Designing a nanobody against a FecR domain-containing protein

The target is a FecR domain-containing protein from Sphingomonadaceae, and the sequence used here may be a single domain of it. The site of interest combines a helical surface with neighboring strands and loops.

Target sequence: MLSFDQAKLADVAAEFNRYNDHKLVIADSNAAAIRIGGTFQASNVQVFARLLRDAYGLRIDRMGDEVTISS

Starting nanobody (VHH): QVQLQESGGGLVEAGGSLRLSCLGSGLISSFIVVGWFRQAPGKEREFVASINPRSGFANYADSVKGRFTISRDNAKNTVYLQMSSLKPEDTAVYYCAGVGFNFETVWGQGTQVTVSS

This is the structural model for those sequences.
Amino acid sequence: MLSFDQAKLADVAAEFNRYNDHKLVIADSNAAAIRIGGTFQASNVQVFARLLRDAYGLRIDRMGDEVTISS
Amino acid sequence: QVQLQESGGGLVEAGGSLRLSCLGSGLISSFIVVGWFRQAPGKEREFVASINPRSGFANYADSVKGRFTISRDNAKNTVYLQMSSLKPEDTAVYYCAGVGFNFETVWGQGTQVTVSS
């Protein structure tokens, strides 16, 4: 389980990337600066990406083993 | 599951202000995040703002920064969107949405905002 208290998305993505083969790529500085709070399963990056789309309005583009996140 | 209902929409002149409310049927702190989206005719639904109801930390779309403020009142189970310096391009149906800890999204039915020039 990963727990964050208003952490920057760039730092959150780095933590998920330690536990997942599908890597989160933060594509722009506006997305990177978004603050994330909550507790998430470390191995379920796809659920986290859906949260980013549905709650933070971010664009999620999947290409192979990379999940690119942009504002 | 907590349900969401928007209110406060209406007709307002350009440059004016309007406050939208998103009332929860229960505790809004039961959501990971609550946000506002909007959809103009012929356009895709777009993100406006979101708030963590426990911490109060907010994120905004660039198009509304400095003009809109999202807030919450957990005692009233309500999230607000204070809109100022309204422009005709802000005309849209505004939707409240919350993402629960089960990662399901709850959507309100929408409230119309019309900004006249």

Nothing here has been tested at the bench, and all structures and effects on binding are a model's predictions. Residues are numbered sequentially along each chain, not by an antibody scheme. Each variant is built from and compared with the best design so far, called the parent sequence.

We begin with Asn52Leu and Pro53Val in the binder's CDR2. The starting design has no reliable placement on the target, so neither old residue has contacts to describe. For this pair, the predicted verdict on binding is favorable, and the variant becomes the parent sequence. A defined complex appears, with Leu52 against target Gln6, Ile36 and Gly37, while Val53 makes no lasting contact. Leucine may supply useful packing, but the two substitutions cannot be judged separately.

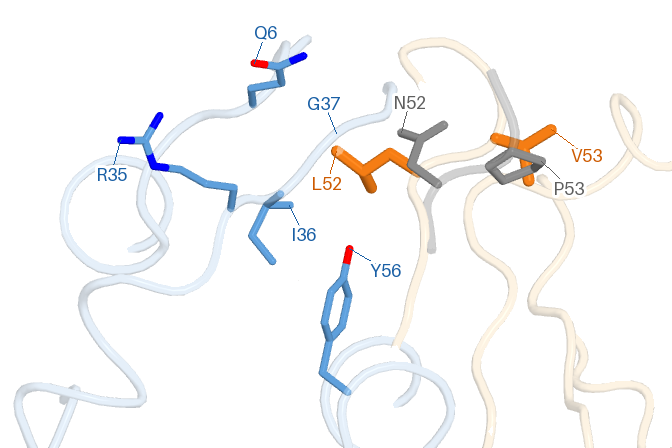
Asn52Leu and Pro53Val near target Gln6, Ile36 and Gly37, with old side chains gray, new ones orange and target residues blue. Here and below, any dashes link polar atoms that lie close in one sampled model; a bond that most other predictions lack is treated as absent in the text.

Ile32Arg replaces a CDR1 isoleucine that rests on target Leu51. When it is introduced into the parent sequence, predicted binding is greatly weakened. The model can no longer place the binder with confidence. In this sequence context, a long, charged side chain seems a poor exchange for a hydrophobic contact.

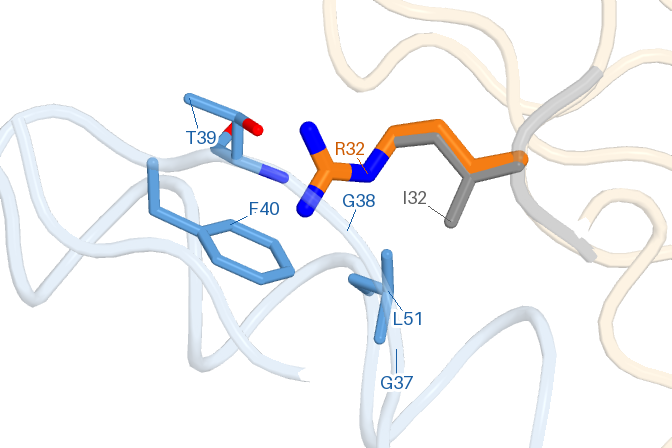
Ile32Arg laid onto the parent's pose, near target Thr39, Phe40 and Leu51.

The next variant combines Val33Ala in CDR1 with Phe103Pro and Thr105Met in CDR3. Val33 touches target Leu51, Ala55 and Tyr56. Phe103 lies against target Phe40, Val47 and Leu51, and its backbone hydrogen-bonds to target Arg50. Thr105 touches and hydrogen-bonds to target Asp54. Against the parent sequence, this set is predicted to underperform badly. No dependable complex forms, plausibly because nonpolar bulk and a hydroxyl group are removed together.

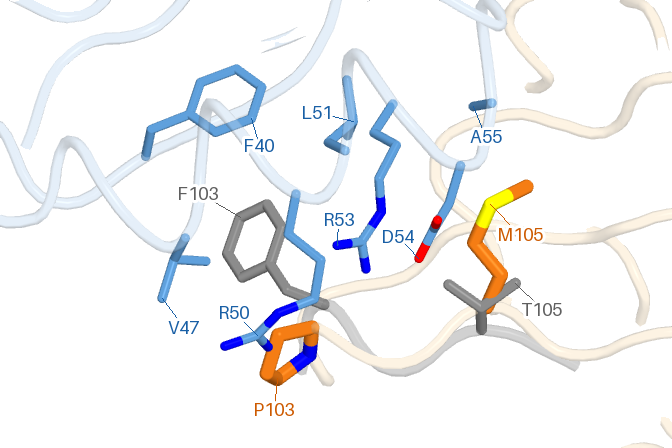
Phe103Pro and Thr105Met laid onto the parent's pose, near target Phe40, Val47, Leu51 and Asp54.

Now take Ile32Arg with Leu52Glu and Gly100Ser. Ile32 contacts target Leu51, Leu52 contacts target Gln6, Ile36 and Gly37, and Gly100 in CDR3 has no consistent partner. Here the computed verdict is strongly favorable, and all three substitutions are carried forward. Arg32 hydrogen-bonds to the backbone of target Thr39 and lies against target Phe40 and Leu51. Glu52 touches target Gly37 and hydrogen-bonds to its backbone. Ser100 remains without a partner, and binder Ser55 loses a hydrogen bond to target Gln6. The new bonds to the target's backbone may explain the gain. Since Ile32Arg alone fares poorly, its effect evidently depends on one or both companions.

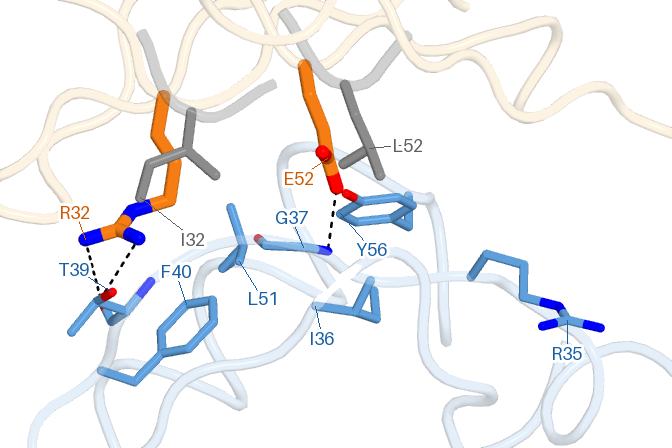
Leu52Glu and Ile32Arg with target Gly37, Thr39, Phe40 and Leu51.

Gly35Leu and Ser50Val change a CDR1 glycine that grazes target Ala55 and a CDR2 serine that sits against target Tyr56. With both in the parent sequence, modelled binding is much weaker. The binder's placement becomes uncertain. Either branched nonpolar side chain could crowd this end of the target helix.

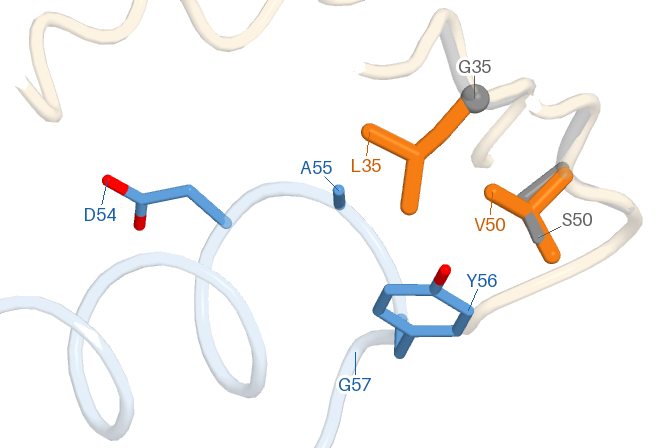
Ser50Val and Gly35Leu laid onto the parent's pose, near target Ala55 and Tyr56.

Arg32Gln, Glu52Thr and Phe57His alter both residues bonded to the target backbone at Thr39 and Gly37, plus a CDR2 ring resting on target Gln6 and Arg35. This set is predicted to fall far behind the parent sequence. No trustworthy arrangement emerges. Shorter side chains at binder positions 32 and 52 may fail to reach the backbone, though the histidine could also contribute.

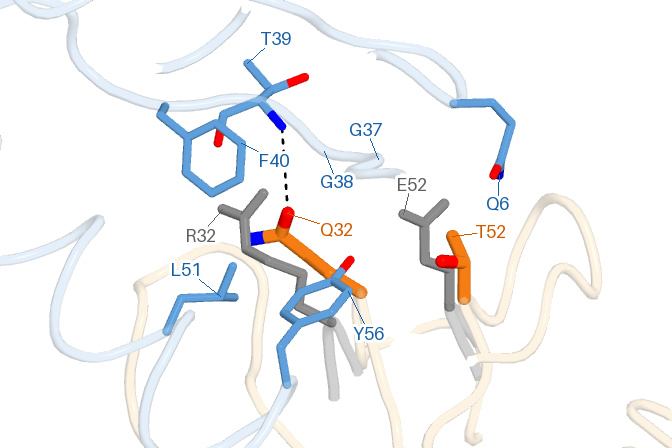
Arg32Gln and Glu52Thr with target Gly37, Thr39 and Phe40.

Glu52Met alone replaces the carboxylate that bonds to the backbone of target Gly37. The predicted verdict is strongly unfavorable. The binder adopts a different pose, in which Met52 touches target Gly57. Methionine has comparable length but is a poor hydrogen-bond acceptor, which suggests that the glutamate's polar tip helps hold the parent's orientation.

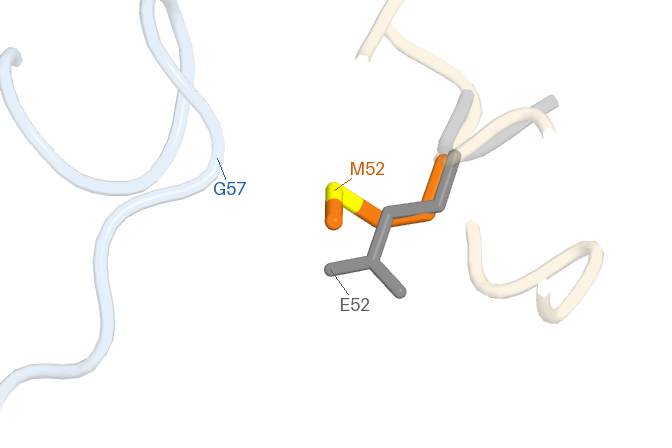
Glu52Met near target Gly57, with the old binder laid onto the new pose.

Arg32Tyr exchanges the residue that bonds to target Thr39 and leans on target Phe40 and Leu51. Once it is introduced, expected binding drops sharply. Tyr32 keeps both hydrophobic partners, touches target Gly37, and hydrogen-bonds to that residue's backbone and to target Tyr56. Binder Ser50, Glu52 and Asn59 also gain contacts, but binder Val33 loses target Leu51 and Tyr56, and binder Phe37 loses target Ala55. The lost packing and Thr39 bond may outweigh the additions, so new hydrogen bonds need not mean a better design.

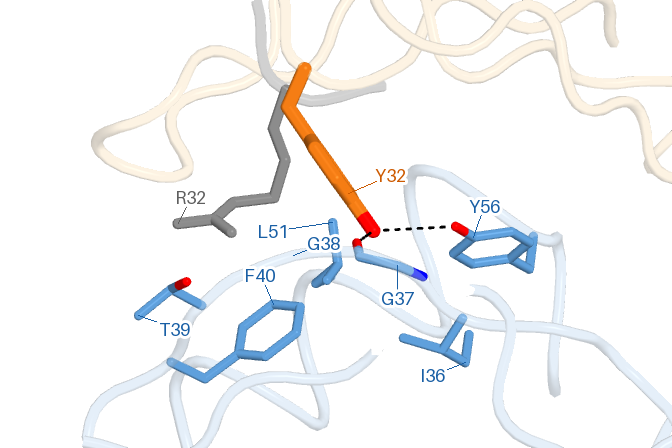
Arg32Tyr with target Gly37, Thr39, Phe40, Leu51 and Tyr56.

Val33Leu, Val99Pro and Phe103Val all change residues touching target Leu51. On the target, Val33 also meets Ala55 and Tyr56, Val99 of CDR3 meets Asp54 and Ala55, and Phe103 meets Phe40 and Val47. Compared with the parent sequence, the set is computed to do far worse. The model finds no convincing complex. All three replacements are nonpolar, so shape or loop conformation probably matters as well as hydrophobicity.

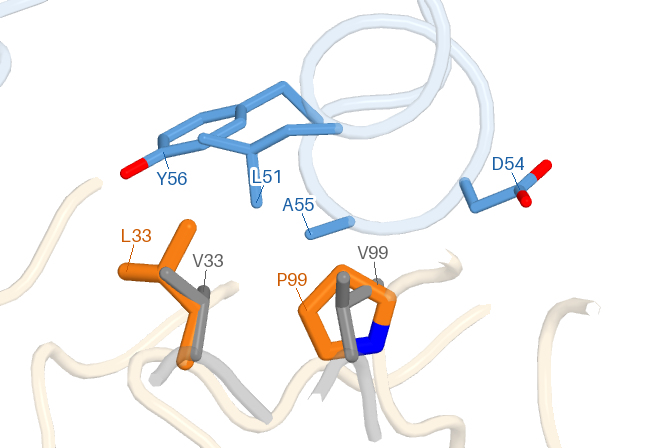
Val33Leu and Val99Pro laid onto the parent's pose, near target Leu51, Asp54, Ala55 and Tyr56.

Consider Arg32Tyr with Val33Thr and Phe57His. The old residues contact, respectively, the target's Thr39, Phe40 and Leu51, its helix at Leu51, Ala55 and Tyr56, and its strands at Gln6 and Arg35. The modelled verdict is heavily unfavorable. Tyr32 spreads across target Gly37, Phe40 and the helix, His57 hydrogen-bonds to target Gln6, and Thr33 retains only target Ala55. Binder Ser50 and Glu52 gain hydrogen bonds, while binder Phe37 and Ser50 lose packing. As with Arg32Tyr alone, polar gains seem not to repay the losses.

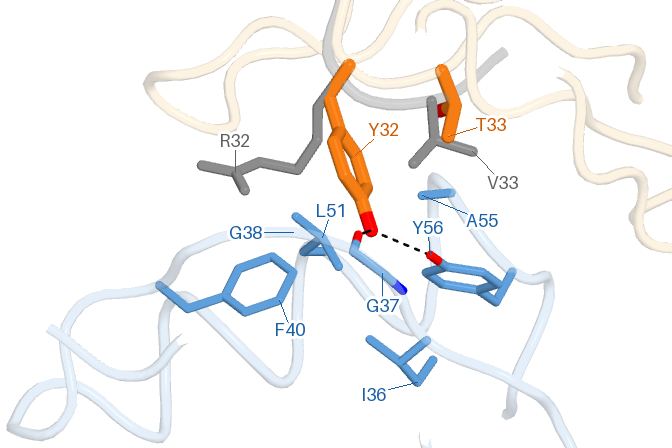
Arg32Tyr and Val33Thr with target Gly37, Phe40, Leu51, Ala55 and Tyr56.

Glu52Asp keeps the charge of the residue bonded to target Gly37 and shortens it by one methylene group. In the parent sequence, it weakens predicted binding. Asp52 only brushes that glycine, and the hydrogen bond is gone. Reach therefore appears to matter, and charge alone is not enough.

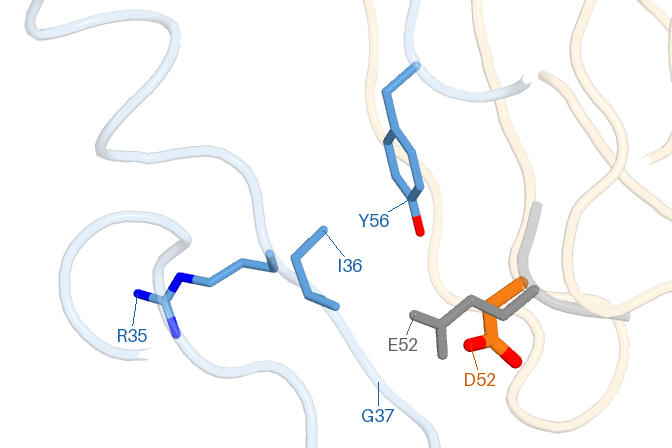
Glu52Asp with target Arg35, Ile36, Gly37 and Tyr56.

Phe103Leu and Thr105Met replace the ring lying on target Phe40, Val47 and Leu51 and the threonine bonded to target Asp54. The pair is expected to trail the parent sequence by a wide margin. The binder has no reliable placement. Leucine may cover the hydrophobic patch less fully, and methionine lacks the hydroxyl, but their shares of the loss are unknown.

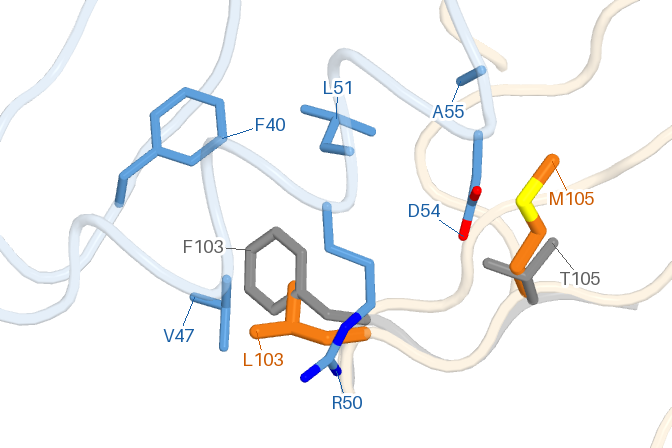
Phe103Leu and Thr105Met laid onto the parent's pose, near target Phe40, Val47, Leu51 and Asp54.

Val33Asp puts a carboxylate where valine meets target Leu51, Ala55 and Tyr56. The computed verdict is very unfavorable. Of those partners, Asp33 keeps only Ala55. Among other shifts, binder Arg32 moves its hydrogen bond from target Thr39 to target Gly37, and binder Phe37 and Ser50 lose packing against the helix. The cost of burying a charge on a nonpolar surface is a likely cause.

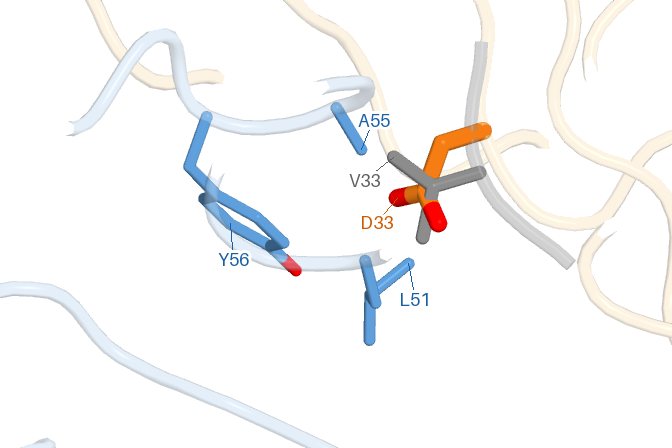
Val33Asp with target Leu51, Ala55 and Tyr56.

Phe103Asn changes only the CDR3 ring that covers target Phe40, Val47 and Leu51. When it enters the parent sequence, predicted binding is severely reduced. The model settles on no clear complex. This variant isolates position 103 and suggests that a small polar amide cannot stand in for a broad hydrophobic ring.

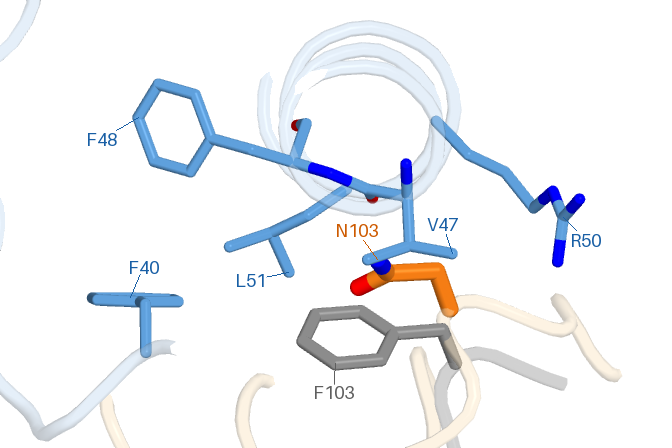
Phe103Asn laid onto the parent's pose, near target Phe40, Val47 and Leu51.

Arg32Tyr and Ser50Asn replace the arginine bonded to target Thr39 and the serine touching target Tyr56. Together they are predicted to stand far below the parent sequence. Tyr32 bonds to the backbone of target Gly37, and Asn50 to that of target Ala55. Binder Val33 again loses target Leu51 and Tyr56, and binder Asn59 loses its bond to the backbone of target Arg35. The tyrosine could account for the decline, so we learn little about asparagine itself.

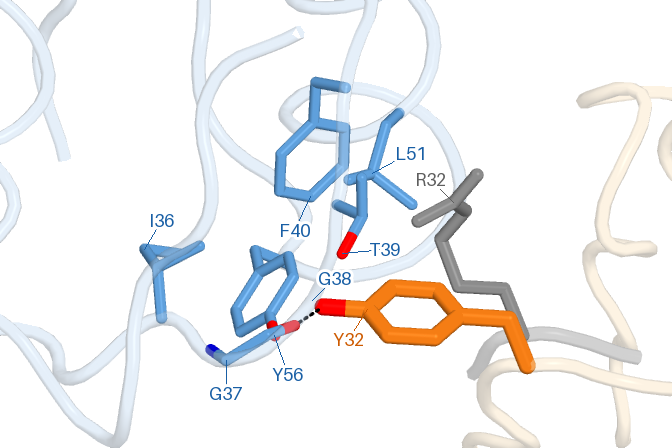
Arg32Tyr with target Gly37, Thr39, Leu51 and Tyr56.

Gly35Thr adds a side chain where the binder only skims target Ala55. The predicted verdict is favorable, and this variant becomes the parent sequence. Thr35 sits against that alanine and hydrogen-bonds to its backbone. In exchange, binder Val33 loses target Leu51, binder Phe37 loses target Ala55, and the backbone of binder Phe103 loses its bond to target Arg50. A small hydroxyl-bearing residue probably fills the gap while satisfying a backbone group, which the leucine tried alongside Ser50Val cannot do.

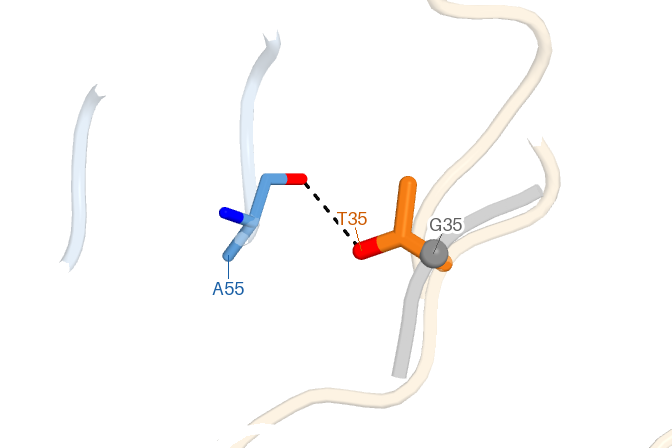
Gly35Thr with target Ala55.

Arg32Asn and Val33Ser change neighbors that now contact target Thr39 and Phe40, and target Ala55 and Tyr56, respectively. With these in the parent sequence, modelled binding is greatly weakened. Asn32 only grazes target Gly37, Gly38 and Leu51, and Ser33 is similarly loose against target Leu51 and Ala55. Both seem too small to maintain the interface, despite new contacts from binder Phe47 and Glu52.

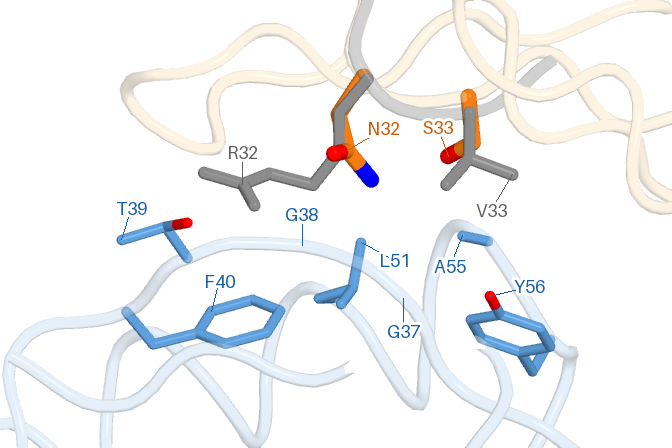
Arg32Asn and Val33Ser with target Thr39, Phe40, Leu51, Ala55 and Tyr56.

The best design overall is the Gly35Thr variant, which differs from the start by Ile32Arg, Gly35Thr, Asn52Glu, Pro53Val and Gly100Ser. It is predicted to bind far better than the starting nanobody, and its interface is modelled with confidence.

Final sequence: QVQLQESGGGLVEAGGSLRLSCLGSGLISSFRVVTWFRQAPGKEREFVASIEVRSGFANYADSVKGRFTISRDNAKNTVYLQMSSLKPEDTAVYYCAGVSFNFETVWGQGTQVTVSS

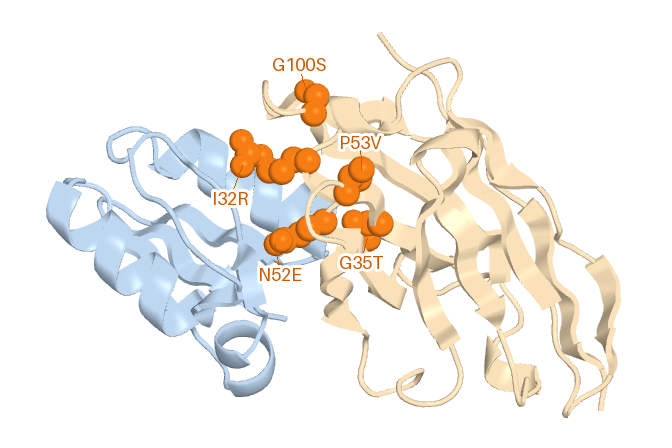
The whole final complex, with the target pale blue, the binder pale orange and side chains that differ from the start as orange spheres.

The predictions favor a binder that covers the target's nonpolar surface with well-fitted hydrophobic side chains. These are an aromatic Phe103 on target Phe40, Val47 and Leu51, and compact Val33 and Val99 against the helix. They also favor polar side chains sized to reach the target's backbone: a long Arg32 to Thr39, Glu52 to Gly37 and a small Thr35 to Ala55. The arginine is favored only in the company of Glu52 and Ser100.

Around these, binder Thr105 bonds to target Asp54, binder Phe57 and Asn59 engage target Arg35, and binder Ser50 meets target Tyr56. The framework adds packing from Phe37 and Phe47 and a salt bridge from Glu44 to target Arg59, although none of these supporting positions is varied alone. The predictions argue against a smaller or polar residue at binder position 103, a charge at 33, a shorter or nonpolar replacement for Glu52, and tyrosine at 32, even when the change brings new hydrogen bonds.